# Designing a minibinder against peptide deformylase

The target is peptide deformylase from Gammaproteobacteria.

Target sequence: MPVIWFKTRNGVGIAAPQVYISKRVIIVASRPNPRYPDAPEMNAVVMVNPEILEFSSETCLGEEGCLSVPDERGQVERAEMVKVKYLTLQGEAVETIFHGFPARIVQHEVDHLNGILFVERIS

Starting minibinder: DNFSRDNWDYILNKIRDRLERVFGDDVDIIVDPYNGTLYGVAYDITFYIVIDDVSLRLYMYDDDGELLAYVEIFDEDGIVLVLLIIILIVLN

Modelled complex:
């Protein structure tokens, strides 16, 4: 089992395709930073094979950008809440509900796994 | 278990190649496959990787020398974690 400790600075999420590895792995690591000063702090979560089981009907508009689309930022509608099934690094299946900005990160990173970039979701 | 000495060069250069694809000229990396080490600098972040026959370990530091990340993996399946964490920490 890997040993992992880290403290992000401005990065709040990443998906394995962004590093040229075709695995379904994401990291969600919301915390306040200059780009997102109101981002809630959370313990970083590594998700293997994440699957969104449920999206709320309520949505929020929010600014997004990513490494894969340099110099682009835009407002994207995302579900306010998502229910996600995934495997931990230990291989245990868990279900977790995310709200707000962490939910936005999950939706953004799962899109990467499905070959979808945020620019495709701008109205 | 998959960190036999014969694989160190392959593993370290795989990491270097991925990071260079992501960051281009913004990363500078030195690999010493004989000693099983990788040293890199991206912007104001330094990082160091060491392999022995037991594990691969990543250390990342800011420009004040404060530790930003520690990762230890025990097989090649964990290389994705090393890469994701390096890039997540370096992201601006």

All structures and effects on binding described here come from computational prediction, with no laboratory measurement behind them.

## 1. F74P

Replacing the binder's Phe74 with proline is predicted to be neutral. Both side chains rest against the target's Met1 and Pro2, suggesting that this loop position does not need an aromatic ring. The starting design remains the current lead.

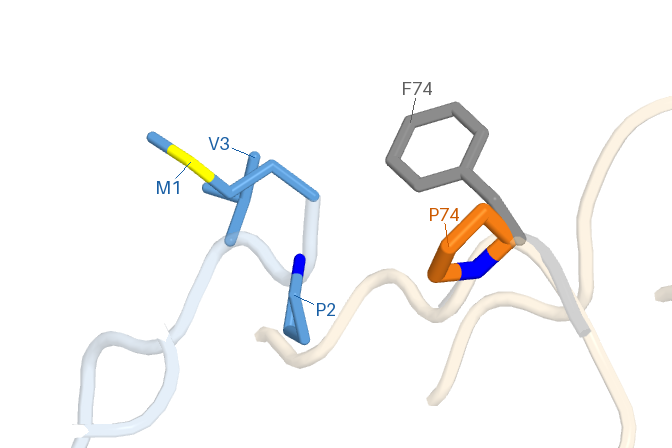
F74P beside Met1, Pro2 and Val3, with the old side chain gray, the new one orange and target residues blue. Each close-up shows one of several predicted models, with close polar atoms joined by dashes; the text follows the consensus of the predictions, so the two can differ.

## 2. D44S and I85V

Together, D44S and I85V are predicted to diminish binding sharply. Serine gives up the salt bridge from the binder's loop residue Asp44 to the target's Arg9. In the second helix, Val85 still reaches the target's Ile4 and Phe6, but with less bulk. Either change could be responsible, and neither is kept.

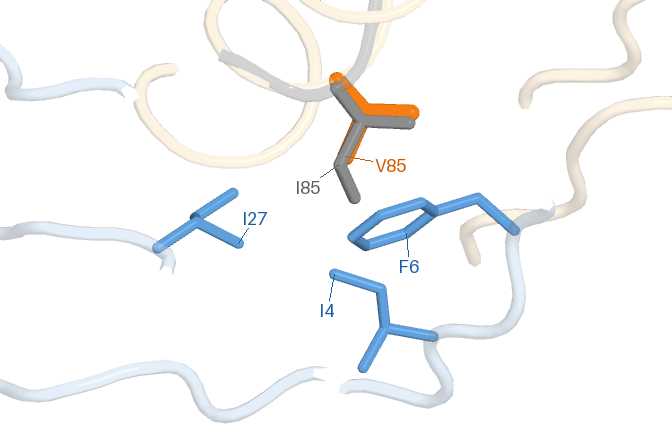
I85V with the target's Ile4, Phe6 and Ile27.

## 3. L68S

L68S is predicted to be strongly deleterious. Leu68, in the binder's fifth strand, forms a backbone hydrogen bond with the target's Lys7, whereas the variant cannot be placed reliably on the target. Serine could make the same bond, so the problem may be weaker support for the strand.

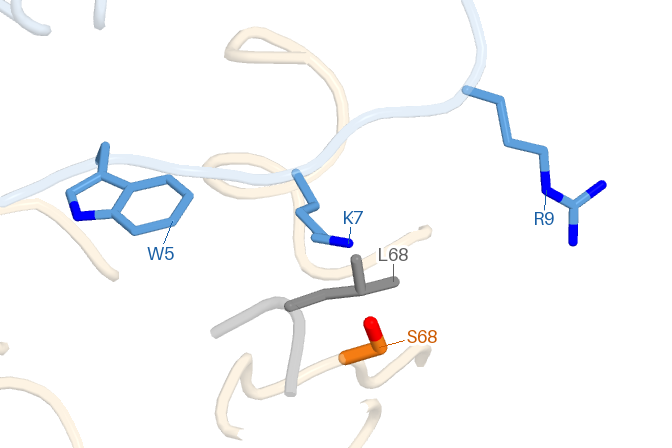
L68S near the target's Trp5, Lys7 and Arg9.

## 4. L68Y and L88A

Combining L68Y with L88A is predicted to diminish binding severely, leaving the binder's placement uncertain. Leu88 normally nestles among target residues including Phe6, Ile14 and Ile27, a space alanine would probably leave underfilled. Tyrosine could also disturb the strand that pairs with the target's Lys7.

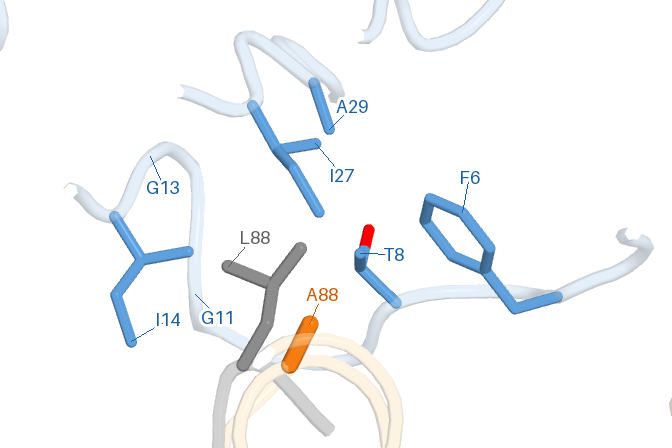
L88A laid onto the earlier design's pose, near the target's Phe6, Ile14 and Ile27.

## 5. R21Q

R21Q, in the binder's first helix, is predicted to be deleterious. Glutamine retains contact with the target's Tyr20, although neighboring Val22 loses the target's Leu67. Arginine's long, positive side chain may suit the aromatic ring better.

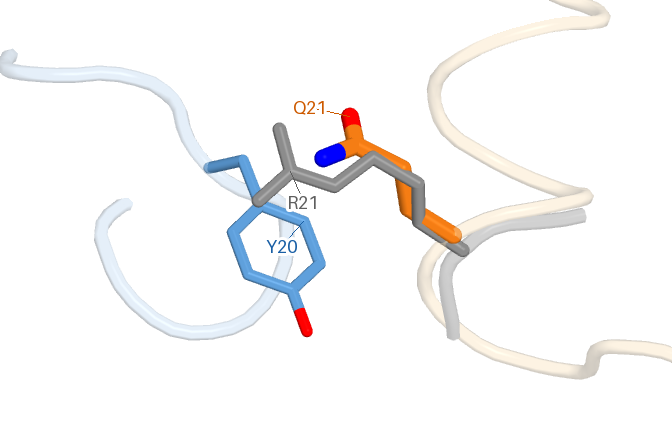
R21Q beside the target's Tyr20.

## 6. A69V and I87Q

A large drop in binding is predicted for A69V with I87Q, and no dependable bound arrangement emerges. Valine might crowd the spot where the binder's Ala69 meets the target's Phe6. Glutamine brings a polar group to where Ile87 touched the target's hydrophobic Ile14 and Val19. Their effects cannot be separated.

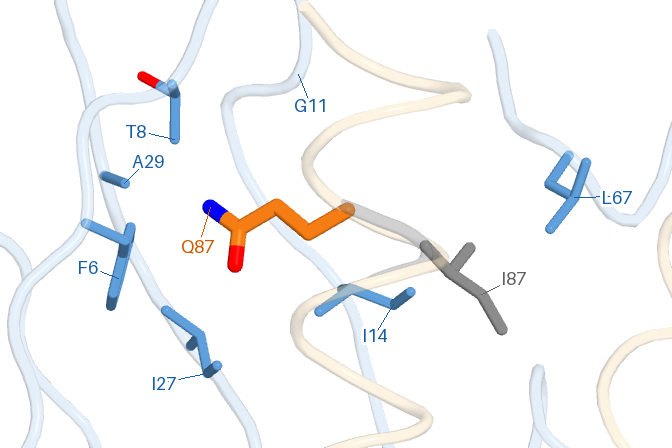
I87Q laid onto the earlier design's pose, near the target's Ile14 and Leu67.

## 7. R21P

R21P is predicted to be highly deleterious. Position 21 lets go of the target's Tyr20, and the binder's Val22 and Leu83 lose the target's Leu67 and Val19, respectively. Beyond removing arginine, proline probably distorts the helix.

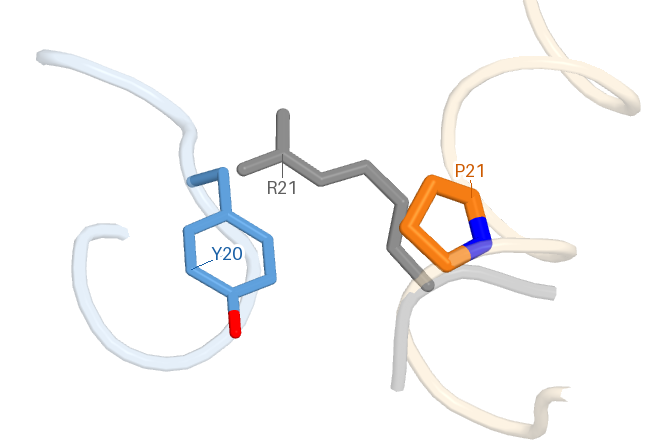
R21P beside the target's Tyr20.

## 8. R18Q and D77A

The pairing of R18Q and D77A is predicted to be neutral. The binder's Arg18 touches the target's Tyr20 and hydrogen bonds to its backbone, while glutamine bonds to the backbone of Val19 instead. Alanine removes Asp77's salt bridge to the target's Lys23, which therefore looks dispensable. The current lead is unchanged.

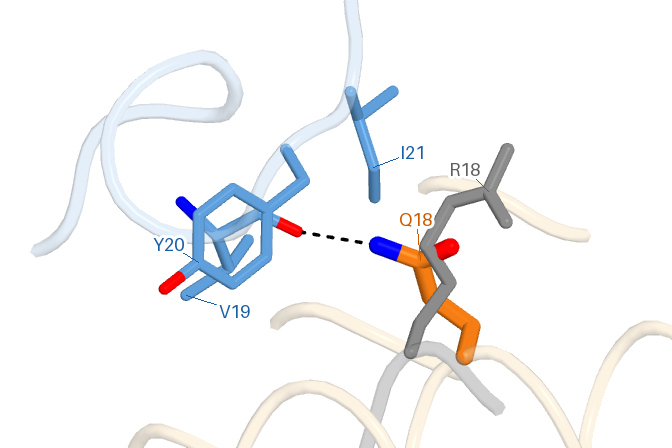
R18Q with the target's Val19, Tyr20 and Ile21.

## 9. F74L and N92Y

F74L plus N92Y is predicted to diminish binding greatly. Leu74 keeps the target's Met1 but loses Pro2. At the binder's tip, where asparagine only grazed the target, Tyr92 contacts Asn10, Gly11 and Leu67 and adds hydrogen bonds. Meanwhile, the binder's Leu81 shifts from the target's Pro2 toward Ile4 and Val46. These contacts do not readily explain so large a loss.

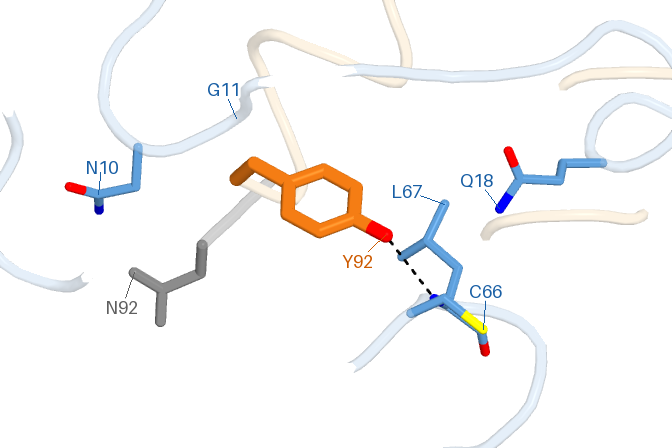
N92Y with the target's Asn10, Gly11 and Leu67.

## 10. R21E

R21E is predicted to diminish binding. Glutamate still touches the target's Tyr20, as glutamine did. With every replacement tried here faring worse, arginine's reach or positive charge appears to matter.

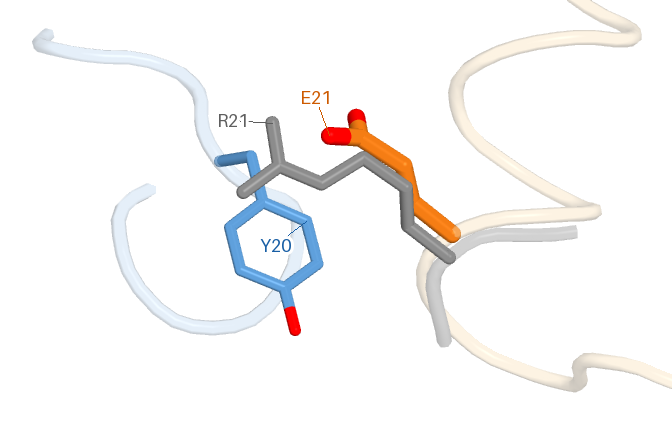
R21E beside the target's Tyr20.

## 11. I45K

In the binder's third strand, I45K is predicted to be deleterious. Isoleucine lies against the target's Arg9, but lysine finds no lasting partner, and the adjacent Asp44 salt bridge disappears. Repulsion between lysine and arginine is a plausible cause.

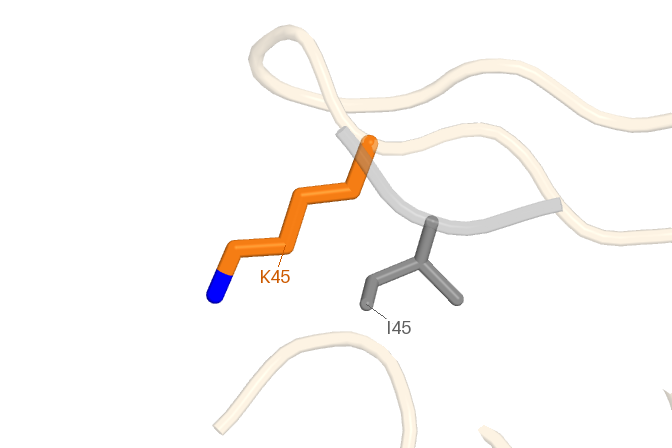
I45K, with the old binder laid onto the new pose and no target residue close enough to draw.

## 12. G78E and I89L

G78E and I89L, both in the binder's second helix, are together predicted to boost binding. Glu78 reaches the target's Pro2, where glycine had no stable contact. Leu89 keeps the target's Phe6 and trades Thr8 for Arg9, adding a hydrogen bond from its own backbone.

Elsewhere, the binder's Leu68 gains contact with Arg9 as Ile45 loses it, and Val22 parts from the target's Leu67. A better fit at either end of the helix could explain the benefit, as could replacing flexible glycine. Both replacements enter the current lead.

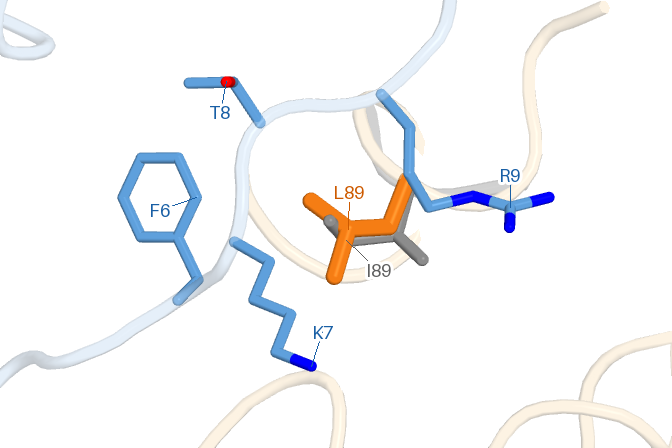
I89L with the target's Phe6, Lys7, Thr8 and Arg9.

## 13. I85L

I85L is predicted to be strongly deleterious. Leucine touches the target's Ile4 and Phe6 just as isoleucine does, though the binder's Glu72 loses some contact with the target's Val3. Since the variant containing Val85 also fared badly, this site may require isoleucine's particular size and shape.

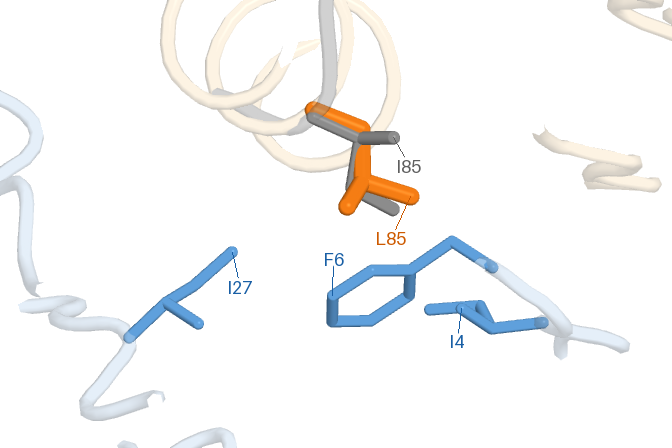
I85L with the target's Ile4, Phe6 and Ile27.

## 14. E78Q and L83F

E78Q with L83F is predicted to diminish binding substantially. Gln78 preserves contact with the target's Pro2. Phe83 keeps the target's Ile21 but loses Val19, and the binder's Leu84 pulls away from Ala15 and Val19. The larger ring may unseat the helix, though the lost charge at position 78 could also contribute.

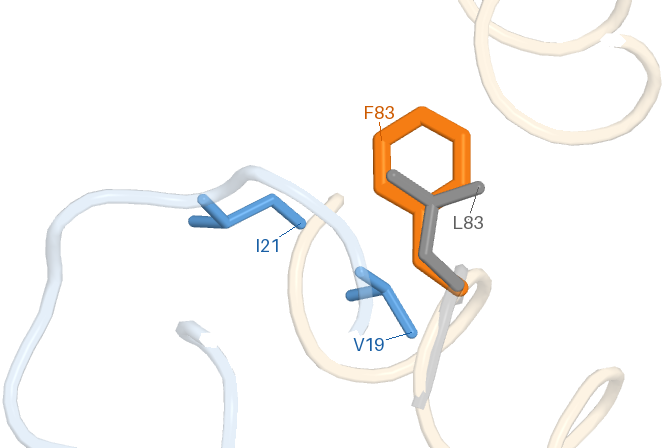
L83F with the target's Val19 and Ile21.

## 15. I87V

I87V is predicted to be beneficial. The smaller valine stays hydrophobic and retains the target's Ile14 and Val19, while the binder's Val22 regains the target's Leu67. Trimming the side chain may let the binder settle more snugly. This variant becomes the current lead.

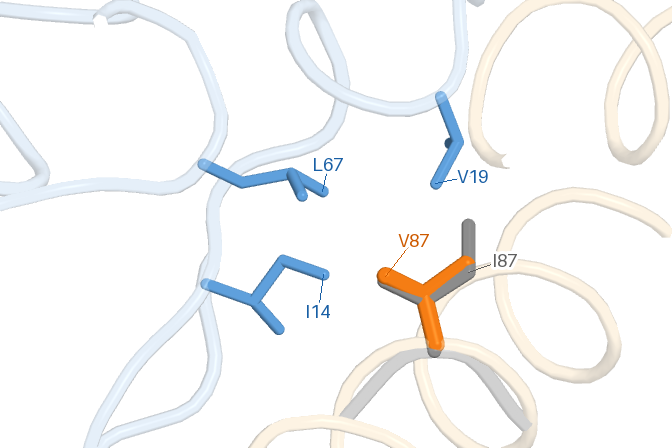
I87V with the target's Ile14, Val19 and Leu67.

## 16. D77E

D77E is predicted to be neutral. In the current lead, the binder's Asp77 only brushes the target's Lys23, and the longer glutamate restores a salt bridge. As the variant containing D77A suggested, this pairing seems to contribute little. The replacement is not kept.

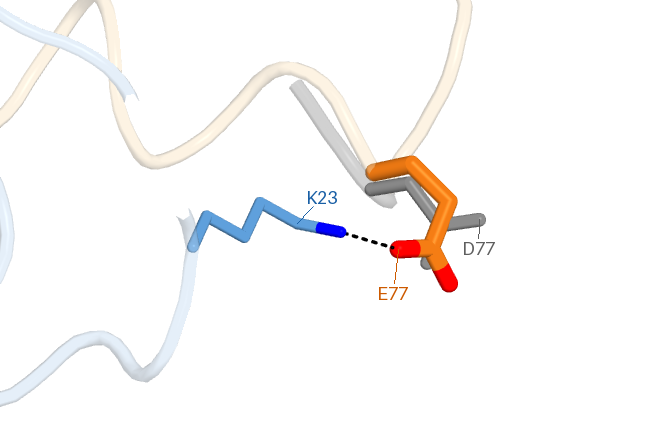
D77E with the target's Lys23.

## The final design

The best design carries G78E, I89L and I87V. It is predicted to bind far better than the starting design, with a confidently modelled interface.

Final sequence: DNFSRDNWDYILNKIRDRLERVFGDDVDIIVDPYNGTLYGVAYDITFYIVIDDVSLRLYMYDDDGELLAYVEIFDEDEIVLVLLIIVLLVLN

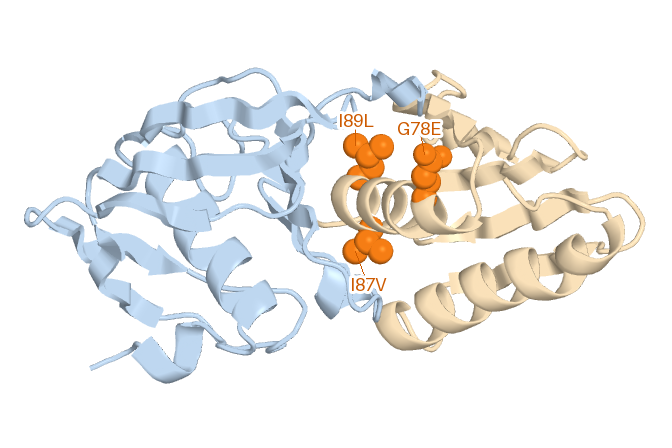
The final complex, with the target pale blue, the binder pale orange and side chains that differ from the start as orange spheres.

## What this target wants from a binder

The predictions favor a binder that pairs a strand with the target and sets a hydrophobic helix alongside it. Binder residues Leu68, Tyr70 and Glu72 make backbone hydrogen bonds to the target's Lys7, Trp5 and Val3. Leucine is favored at position 68, and small Ala69 faces the target's Phe6.

Along the binder's helix, Leu81, Leu83, Leu84 and Leu88 cover a surface that includes the target's Ile4, Phe6, Ile14, Val19 and Ile21. Shape appears decisive: the predictions prefer isoleucine at 85, valine at 87, and Glu78 with Leu89 as a pair. They also favor binder Arg21 against the target's Tyr20, and hydrophobic Ile45 beside the target's Arg9.

The modelled outcomes argue against serine at binder position 68, leucine at 85, lysine at 45, and glutamine, glutamate or especially proline at 21. Alanine at 88, glutamine at 87 and phenylalanine at 83 are suspect, though each appeared only with another replacement. Extra contacts at the binder's tip or a salt bridge to the target's Lys23 are no guarantee of better predicted binding.